# Sequence edits in a minibinder against a DUF1320 domain-containing protein

The target was a DUF1320 domain-containing protein.

Target sequence: MPYATASQYIQKFGLDDAAQLLADEQNTLTSQLLADAVAVSLGGSWTGTPAQADKDVANAALARLNRQLVVSSNFMDGYLRSAVTLPLAVGDANAGVLEDCCLALVRYGLADDSDNATERMEKAYEQWRSWLKDVQAGRAQLVGATGEAVPSTGRVRTGQAVSMFDWRSFGGGQ

Starting binder sequence: SRRQELAERAGELVRRHPDGNNFLMQIARRGAERLVAEPSEANGKRLRKIVEQYLAENPERAPEEGIQELRAVLAEFIAEFS

Modelled complex:
Amino acid sequence: MPYATASQYIQKFGLDDAAQLLADEQNTLTSQLLADAVAVSLGGSWTGTPAQADKDVANAALARLNRQLVVSSNFMDGYLRSAVTLPLAVGDANAGVLEDCCLALVRYGLADDSDNATERMEKAYEQWRSWLKDVQAGRAQLVGATGEAVPSTGRVRTGQAVSMFDWRSFGGGQ
Amino acid sequence: SRRQELAERAGELVRRHPDGNNFLMQIARRGAERLVAEPSEANGKRLRKIVEQYLAENPERAPEEGIQELRAVLAEFIAEFS
């Protein structure tokens, strides 16, 4: 089970940015085609009547994003299994921070594969990977489902409040 | 007709939802336009699926009066085909 969805990726980083990172070799993928592929995956429809080749490109782009979500989630599991019982329970208090971590890893993975990784993306990736190492080592802790919260202590000094641990603004490229 | 009234009410609720910049709500807006244009059982179920995915990803929104009314309107719309 991935820690994030394709729609959450698009929401966090933007549709145009996602379409650019997921572009095919012929550069035929548009933001509208990507958005439509997501809509169709939820039972919706394409806008207009795009050619089958355009649908195939959009569906392949979405499949690539979904595969990277799985890859990045499996990478996270390698660090998390020593700190929590996996798979996480529905409604786990850590779902938000794990979503943000996953999305940052996915963005870097997609950008790196396309030789489009920026310094900002790489720094976010390294900060999240460092956080994962800290969690694995016990230097940082996730909120316990039973209220065994140990405040996250200053792993990144970005002005984040540690109460109720909210990493969304830390890991976002907003 | 009652189906058309419910479809139009669902469309209004989607358009007025305060989280209009959310990607899934943008997809829901298109789904609502389709439902209003063609108030079929399939289009009702499609819009419901998008709204439920939105709520799965944004559970803090679930108590909001507008979303609860939207879910109820869609449930009633779909029930018209039973």

All structures, and the effects of every edit, were inferred from computational predictions rather than measured.

## Mutant 1: N22Y, R34L, E57S

In the starting binder, loop residue N22 lay against target Q11, and R34 in helix 2 hydrogen-bonded to target S45. E57 in helix 3 hydrogen-bonded to target T5 and S7 and rested against Q8. Grafting the three edits onto this first working design greatly loosened its predicted grip. No reliable binding arrangement emerged. Lost hydrogen bonds may have been responsible, but no single edit could be blamed.

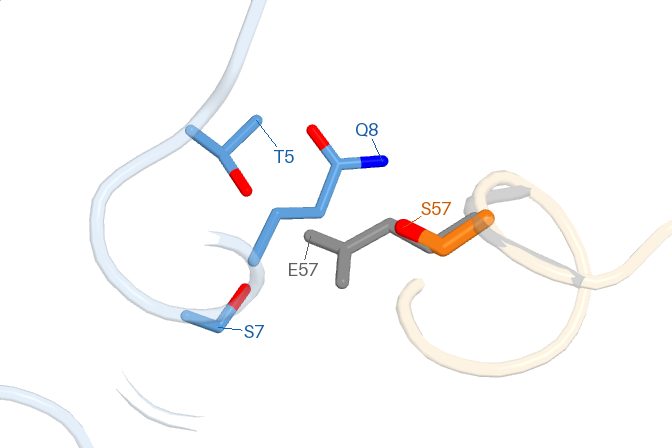
E57S overlaid on the earlier pose near target T5, S7 and Q8, with the old side chain gray, the new one orange and target residues blue. Dashes in these pictures mark polar contacts in a single prediction; some don't hold up in repeat predictions, and the text doesn't count them.

## Mutant 2: N22S, I27Y, R30L

Binder N22 contacted target Q11. In helix 2, I27 sat against target A39, while R30 formed a salt bridge with target D36 and a hydrogen bond to T47. With the working design as the baseline, these edits sharply lowered predicted affinity. The binder could not be placed with confidence, perhaps because tyrosine crowded the interface or leucine could not replace arginine's polar contacts.

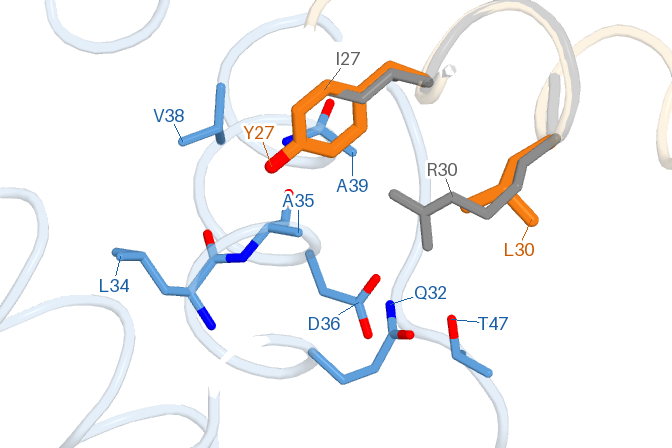
I27Y and R30L overlaid on the earlier pose near target D36, A39 and T47.

## Mutant 3: L24I, I50F

Binder L24 in helix 2 rested on target S7, and I50 in helix 3 grazed target L42. The pair seemed to leave predicted affinity about where it was, and was not kept. I24 still met target S7, F50 reached target L42, G43 and G44, and the binder shifted position. The wider contact brought no evident net benefit.

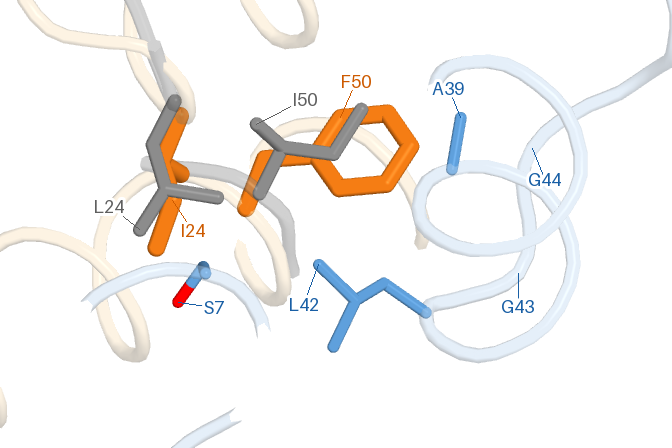
I50F and L24I with target S7, L42, G43 and G44.

## Mutant 4: R30Q, K49R, I50V

Binder R30 engaged target D36 and T47, while in helix 3, K49 leaned on target L42 and I50 brushed it. Adding these edits left the predicted grip essentially unchanged, so the working design stood. Q30 made only marginal contacts, and binder R34 lost its hydrogen bond to target S45, but R49 and V50 both packed against target L42. Better packing may have offset the polar losses.

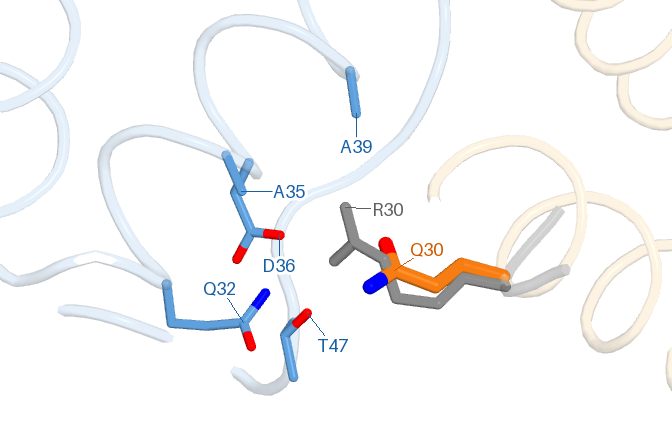
R30Q with target Q32, D36 and T47.

## Mutant 5: F23I, R34S

Binder F23 in helix 2 nestled among target S7, I10, A35 and V38, with a backbone hydrogen bond to Q11. Binder R34 bonded to target S45. The edits kept predicted affinity near baseline and were not retained. I23 preserved those contacts except the one with target V38, while S34 had no consistent partner. A large aliphatic residue apparently sufficed at position 23, and the bond from position 34 looked dispensable.

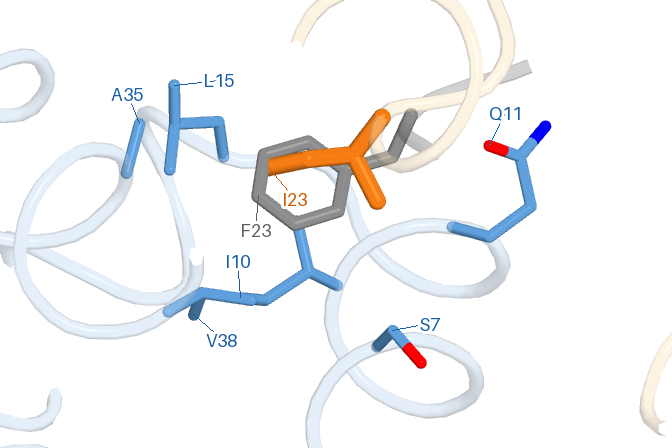
F23I with target S7, I10, Q11, A35 and V38.

## Mutant 6: N21L, I50M, E57T

Binder loop residue N21 skimmed target Q11, I50 lightly touched target L42, and E57 bonded to target T5 and S7. Together the edits appeared to leave predicted affinity far lower. There was no dependable model of the complex. As in mutant 1, a short, neutral residue had replaced E57, suggesting a shared cause without proving one.

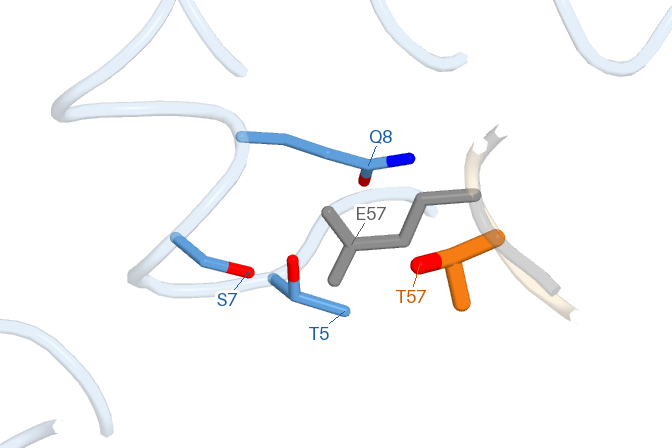
E57T overlaid on the earlier pose near target T5, S7 and Q8.

## Mutant 7: F23E

Binder F23 occupied the largely hydrophobic patch around target I10, A35 and V38. Grafting F23E alone onto the working design severely weakened its predicted hold. No convincing bound position remained. The likely reason was the cost of stripping water from a charged carboxylate to set it against nonpolar side chains, a cost that isoleucine had avoided.

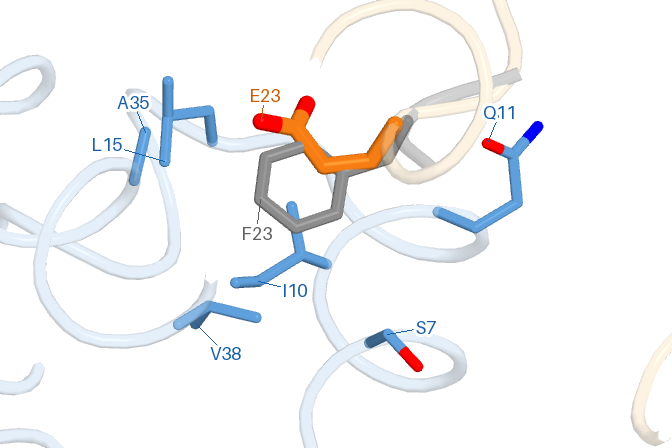
F23E overlaid on the earlier pose near target I10, A35 and V38.

## Mutant 8: N21G, I27L, R46Q

Binder N21 grazed target Q11, and I27 contacted target A39. R46 in helix 3 lay against target G43 and hydrogen-bonded to its backbone. Relative to the baseline, the edits raised predicted affinity, and this mutant became the working design.

L27 reached target V38 as well as A39. Q46 kept the hydrogen bond and added contact with target G44, while G21 remained peripheral. A closer fit at position 27 or 46 could explain the gain, although the contributions were not separated.

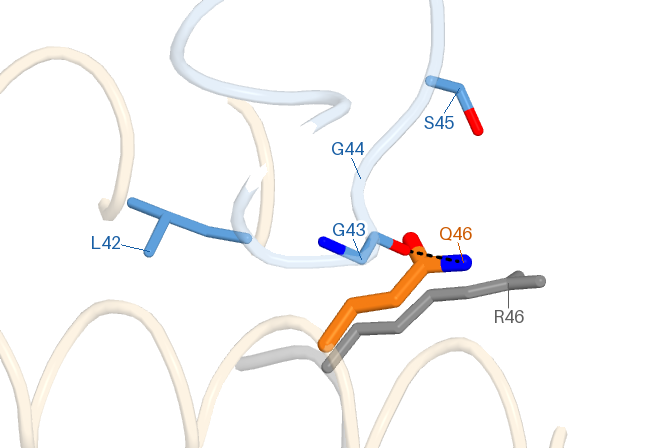
R46Q with target L42, G43, G44 and S45.

## Mutant 9: E57H

Binder E57 hydrogen-bonded to target T5 and S7 and packed against T5 and Q8. This single edit left predicted affinity much lower. H57 retained the packing and the bond to target T5, but lost the bond to S7. Glutamate's carboxylate can accept hydrogen bonds from two neighboring hydroxyl groups, an arrangement that the histidine ring apparently could not reproduce.

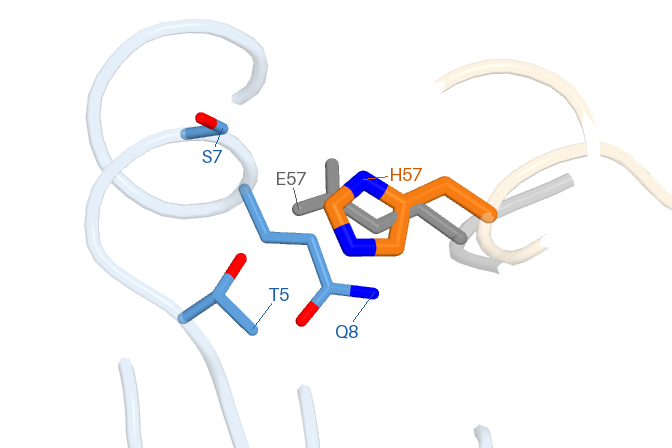
E57H with target T5, S7 and Q8.

## Mutant 10: R30K, R34M

Binder R30 paired with target D36 and T47, whereas R34 now only brushed target S45. Introducing both edits loosened the predicted grip. M34 remained marginal, and K30 merely skimmed target Q32 and T47, without the salt bridge or hydrogen bond. Since R34 had seemed dispensable earlier, R30K was the likelier cause: lysine keeps the charge but lacks arginine's reach and broad hydrogen-bonding group.

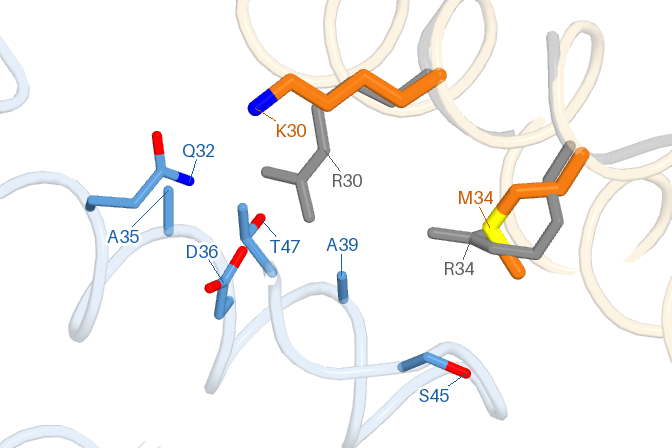
R30K and R34M with target Q32, D36, S45 and T47.

## Mutant 11: G21L, R34V, Q46M

Binder G21 and R34 lightly touched target Q11 and S45, respectively. Q46 lay along target G43 and G44, bonding to the G43 backbone. Against the working design, the edits lowered predicted affinity steeply.

M46 kept the packing without the hydrogen bond, V34 had no stable contact, and L21 stayed peripheral. Binder K49 also came away from target L42. Weaker attachment around this target loop may have contributed, as may leucine's effect on the binder's own loop.

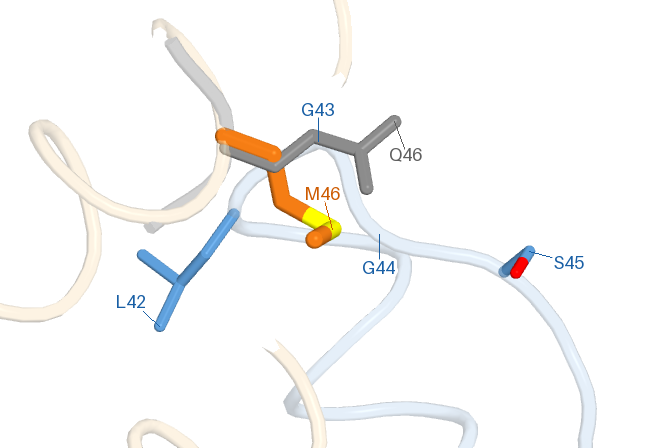
Q46M with target L42, G43 and G44.

## Mutant 12: L24T, L27K, E57Q

Binder L24 met target S7, L27 covered target V38 and A39, and E57 bonded to target T5 and S7. The combination seemed to leave expected affinity far lower. The prediction gave no trustworthy pose to inspect. Placing lysine against a nonpolar surface and removing the charge at position 57 were both plausible causes.

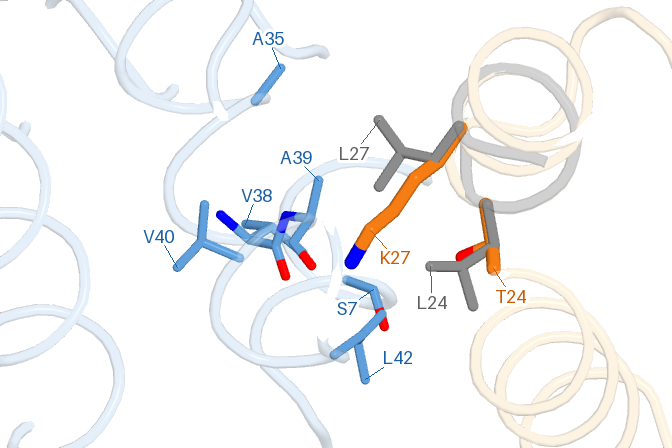
L27K and L24T overlaid on the earlier pose near target S7, V38 and A39.

## Mutant 13: G21N, Q46Y

Binder G21 grazed target Q11, while Q46 contacted target G43 and G44 and bonded to the G43 backbone. Grafting on the two edits improved the predicted grip, and this mutant became the working design.

The restored N21 remained marginal. Y46 gave up the hydrogen bond but spread across target A39, L42, G43 and G44, while binder L27 withdrew from target V38 and I50 eased away from target L42. Glycines leave backbone exposed for a flat ring to cover, so tyrosine's broader packing was a plausible explanation, although that edit was not tested alone.

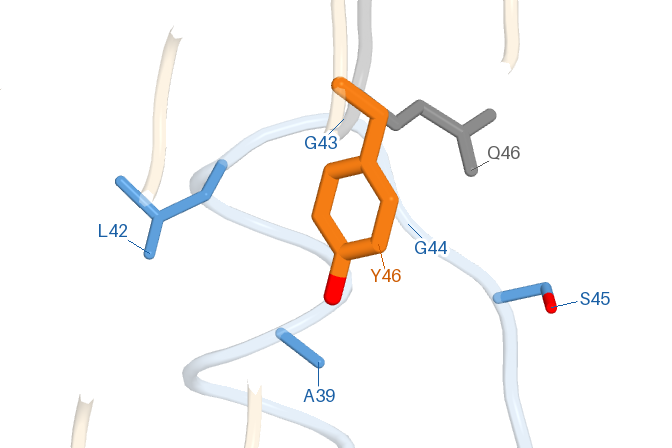
Q46Y with target A39, L42, G43 and G44.

## Mutant 14: F23Y, K49L, E57R

Binder F23 filled the patch around target I10, K49 rested on target L42, and E57 bridged target T5 and S7. With the working design as the baseline, the edits greatly reduced computed affinity. The binder's placement became uncertain. Reversing the charge at position 57 probably hurt, and tyrosine may have added an unsatisfied hydroxyl to the hydrophobic patch.

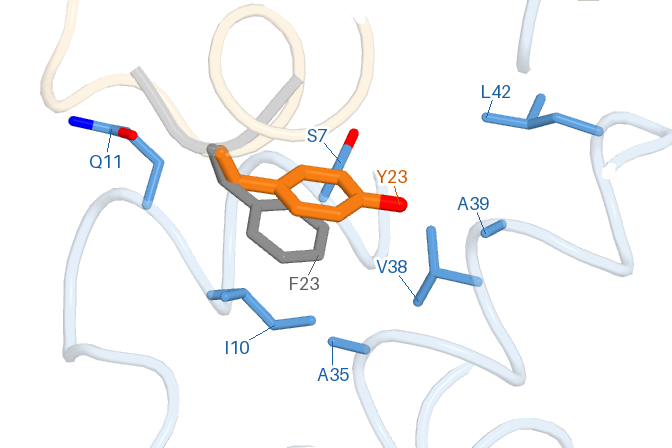
F23Y overlaid on the earlier pose near target I10, A35 and V38.

## Mutant 15: E8D, N22H, K49R

Binder E8 in helix 1 had no consistent target contact, N22 now only skimmed target Q11, and K49 lay against target L42. The edits appeared to leave predicted affinity roughly where it was, and were not adopted. D8 stayed out of the interface, H22 packed against target Q11, and R49 still met target L42, presumably because arginine and lysine offer similar hydrocarbon stems.

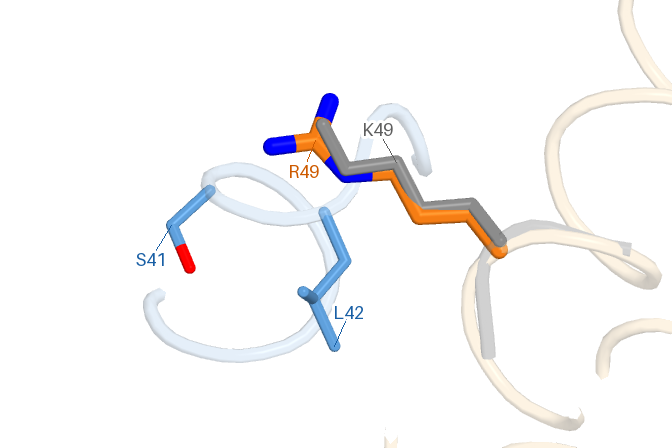
K49R with target S41 and L42.

## Mutant 16: R30W

Binder R30 made its salt bridge to target D36 and hydrogen bond to T47. Putting tryptophan there drastically loosened the modelled grip. W30 lost both interactions and lay against target A35 instead. Because the smaller glutamine had been tolerated alongside other edits in mutant 4, the rigid ring's bulk may have compounded the polar losses.

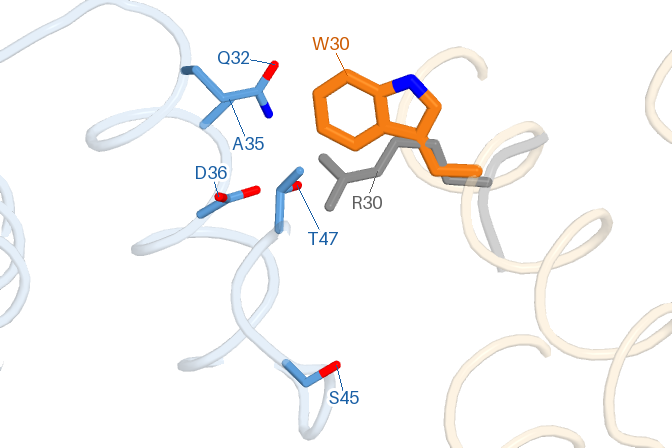
R30W with target A35, D36 and T47.

## Mutant 17: I50V

Binder I50 made only glancing contact with target L42. Compared with the baseline, I50V raised predicted affinity and was carried into the working design. Although one carbon smaller, V50 packed against target L42, perhaps because it let the surfaces settle together. This supported the idea that the same edit had masked a loss in mutant 4.

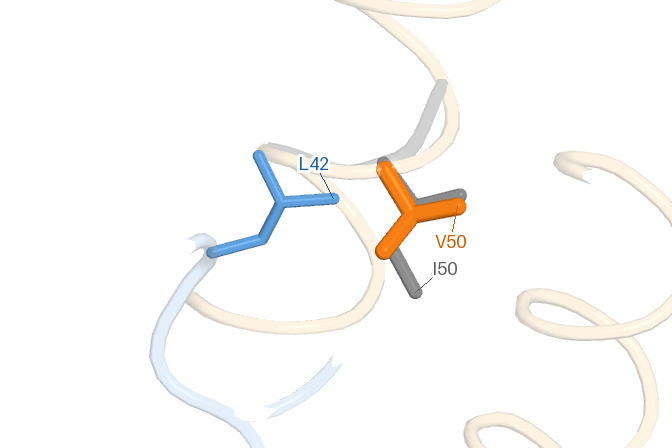
I50V with target L42.

## Mutant 18: F23V, Q53F

Binder F23 contacted target S7, I10, A35 and V38, while Q53 in helix 3 just reached target T5. The pair seemed to leave predicted affinity far lower. No credible complex was obtained. Valine may have been too small for a site that accepted isoleucine, or the new ring at position 53 may have obstructed binding.

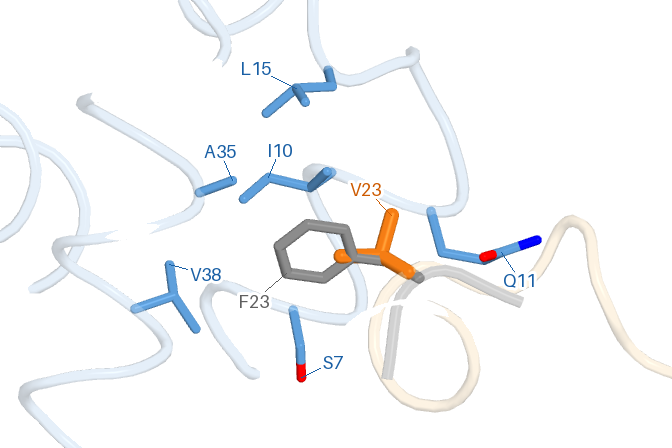
F23V overlaid on the earlier pose near target I10, A35 and V38.

## The final design

Mutant 17 was the best design overall. It differed from the start by I27L, R46Y and I50V, had a confidently modelled interface, and was predicted to bind far better.

Final binder sequence: SRRQELAERAGELVRRHPDGNNFLMQLARRGAERLVAEPSEANGKYLRKVVEQYLAENPERAPEEGIQELRAVLAEFIAEFS

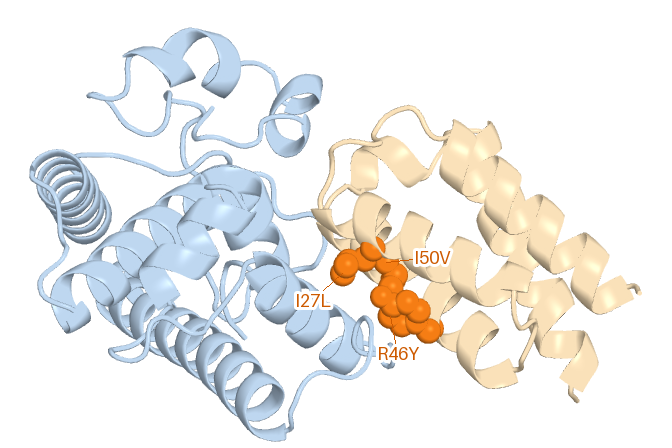
The final complex, with the target pale blue, the binder pale orange and side chains that differ from the start as orange spheres.

## What the predictions favored

Three binder positions appeared to anchor the interface. Position 23 favored a large hydrophobic residue, phenylalanine or isoleucine, against target I10 and A35. Position 57 favored glutamate, bonding to both target T5 and S7. Position 30 favored arginine for target D36 and T47, although glutamine was tolerated in one combination.

Around these anchors, the predictions favored leucines at binder positions 24 and 27, tyrosine at 46 across target G43 and G44, and valine at 50 against target L42. Lysine or arginine served at binder position 49, and the hydrogen bond from position 34 seemed optional.

The clearest changes to avoid were a negative charge at 23, tryptophan at 30 and histidine at 57. Every other replacement of E57 also accompanied a large predicted loss, though always alongside other edits.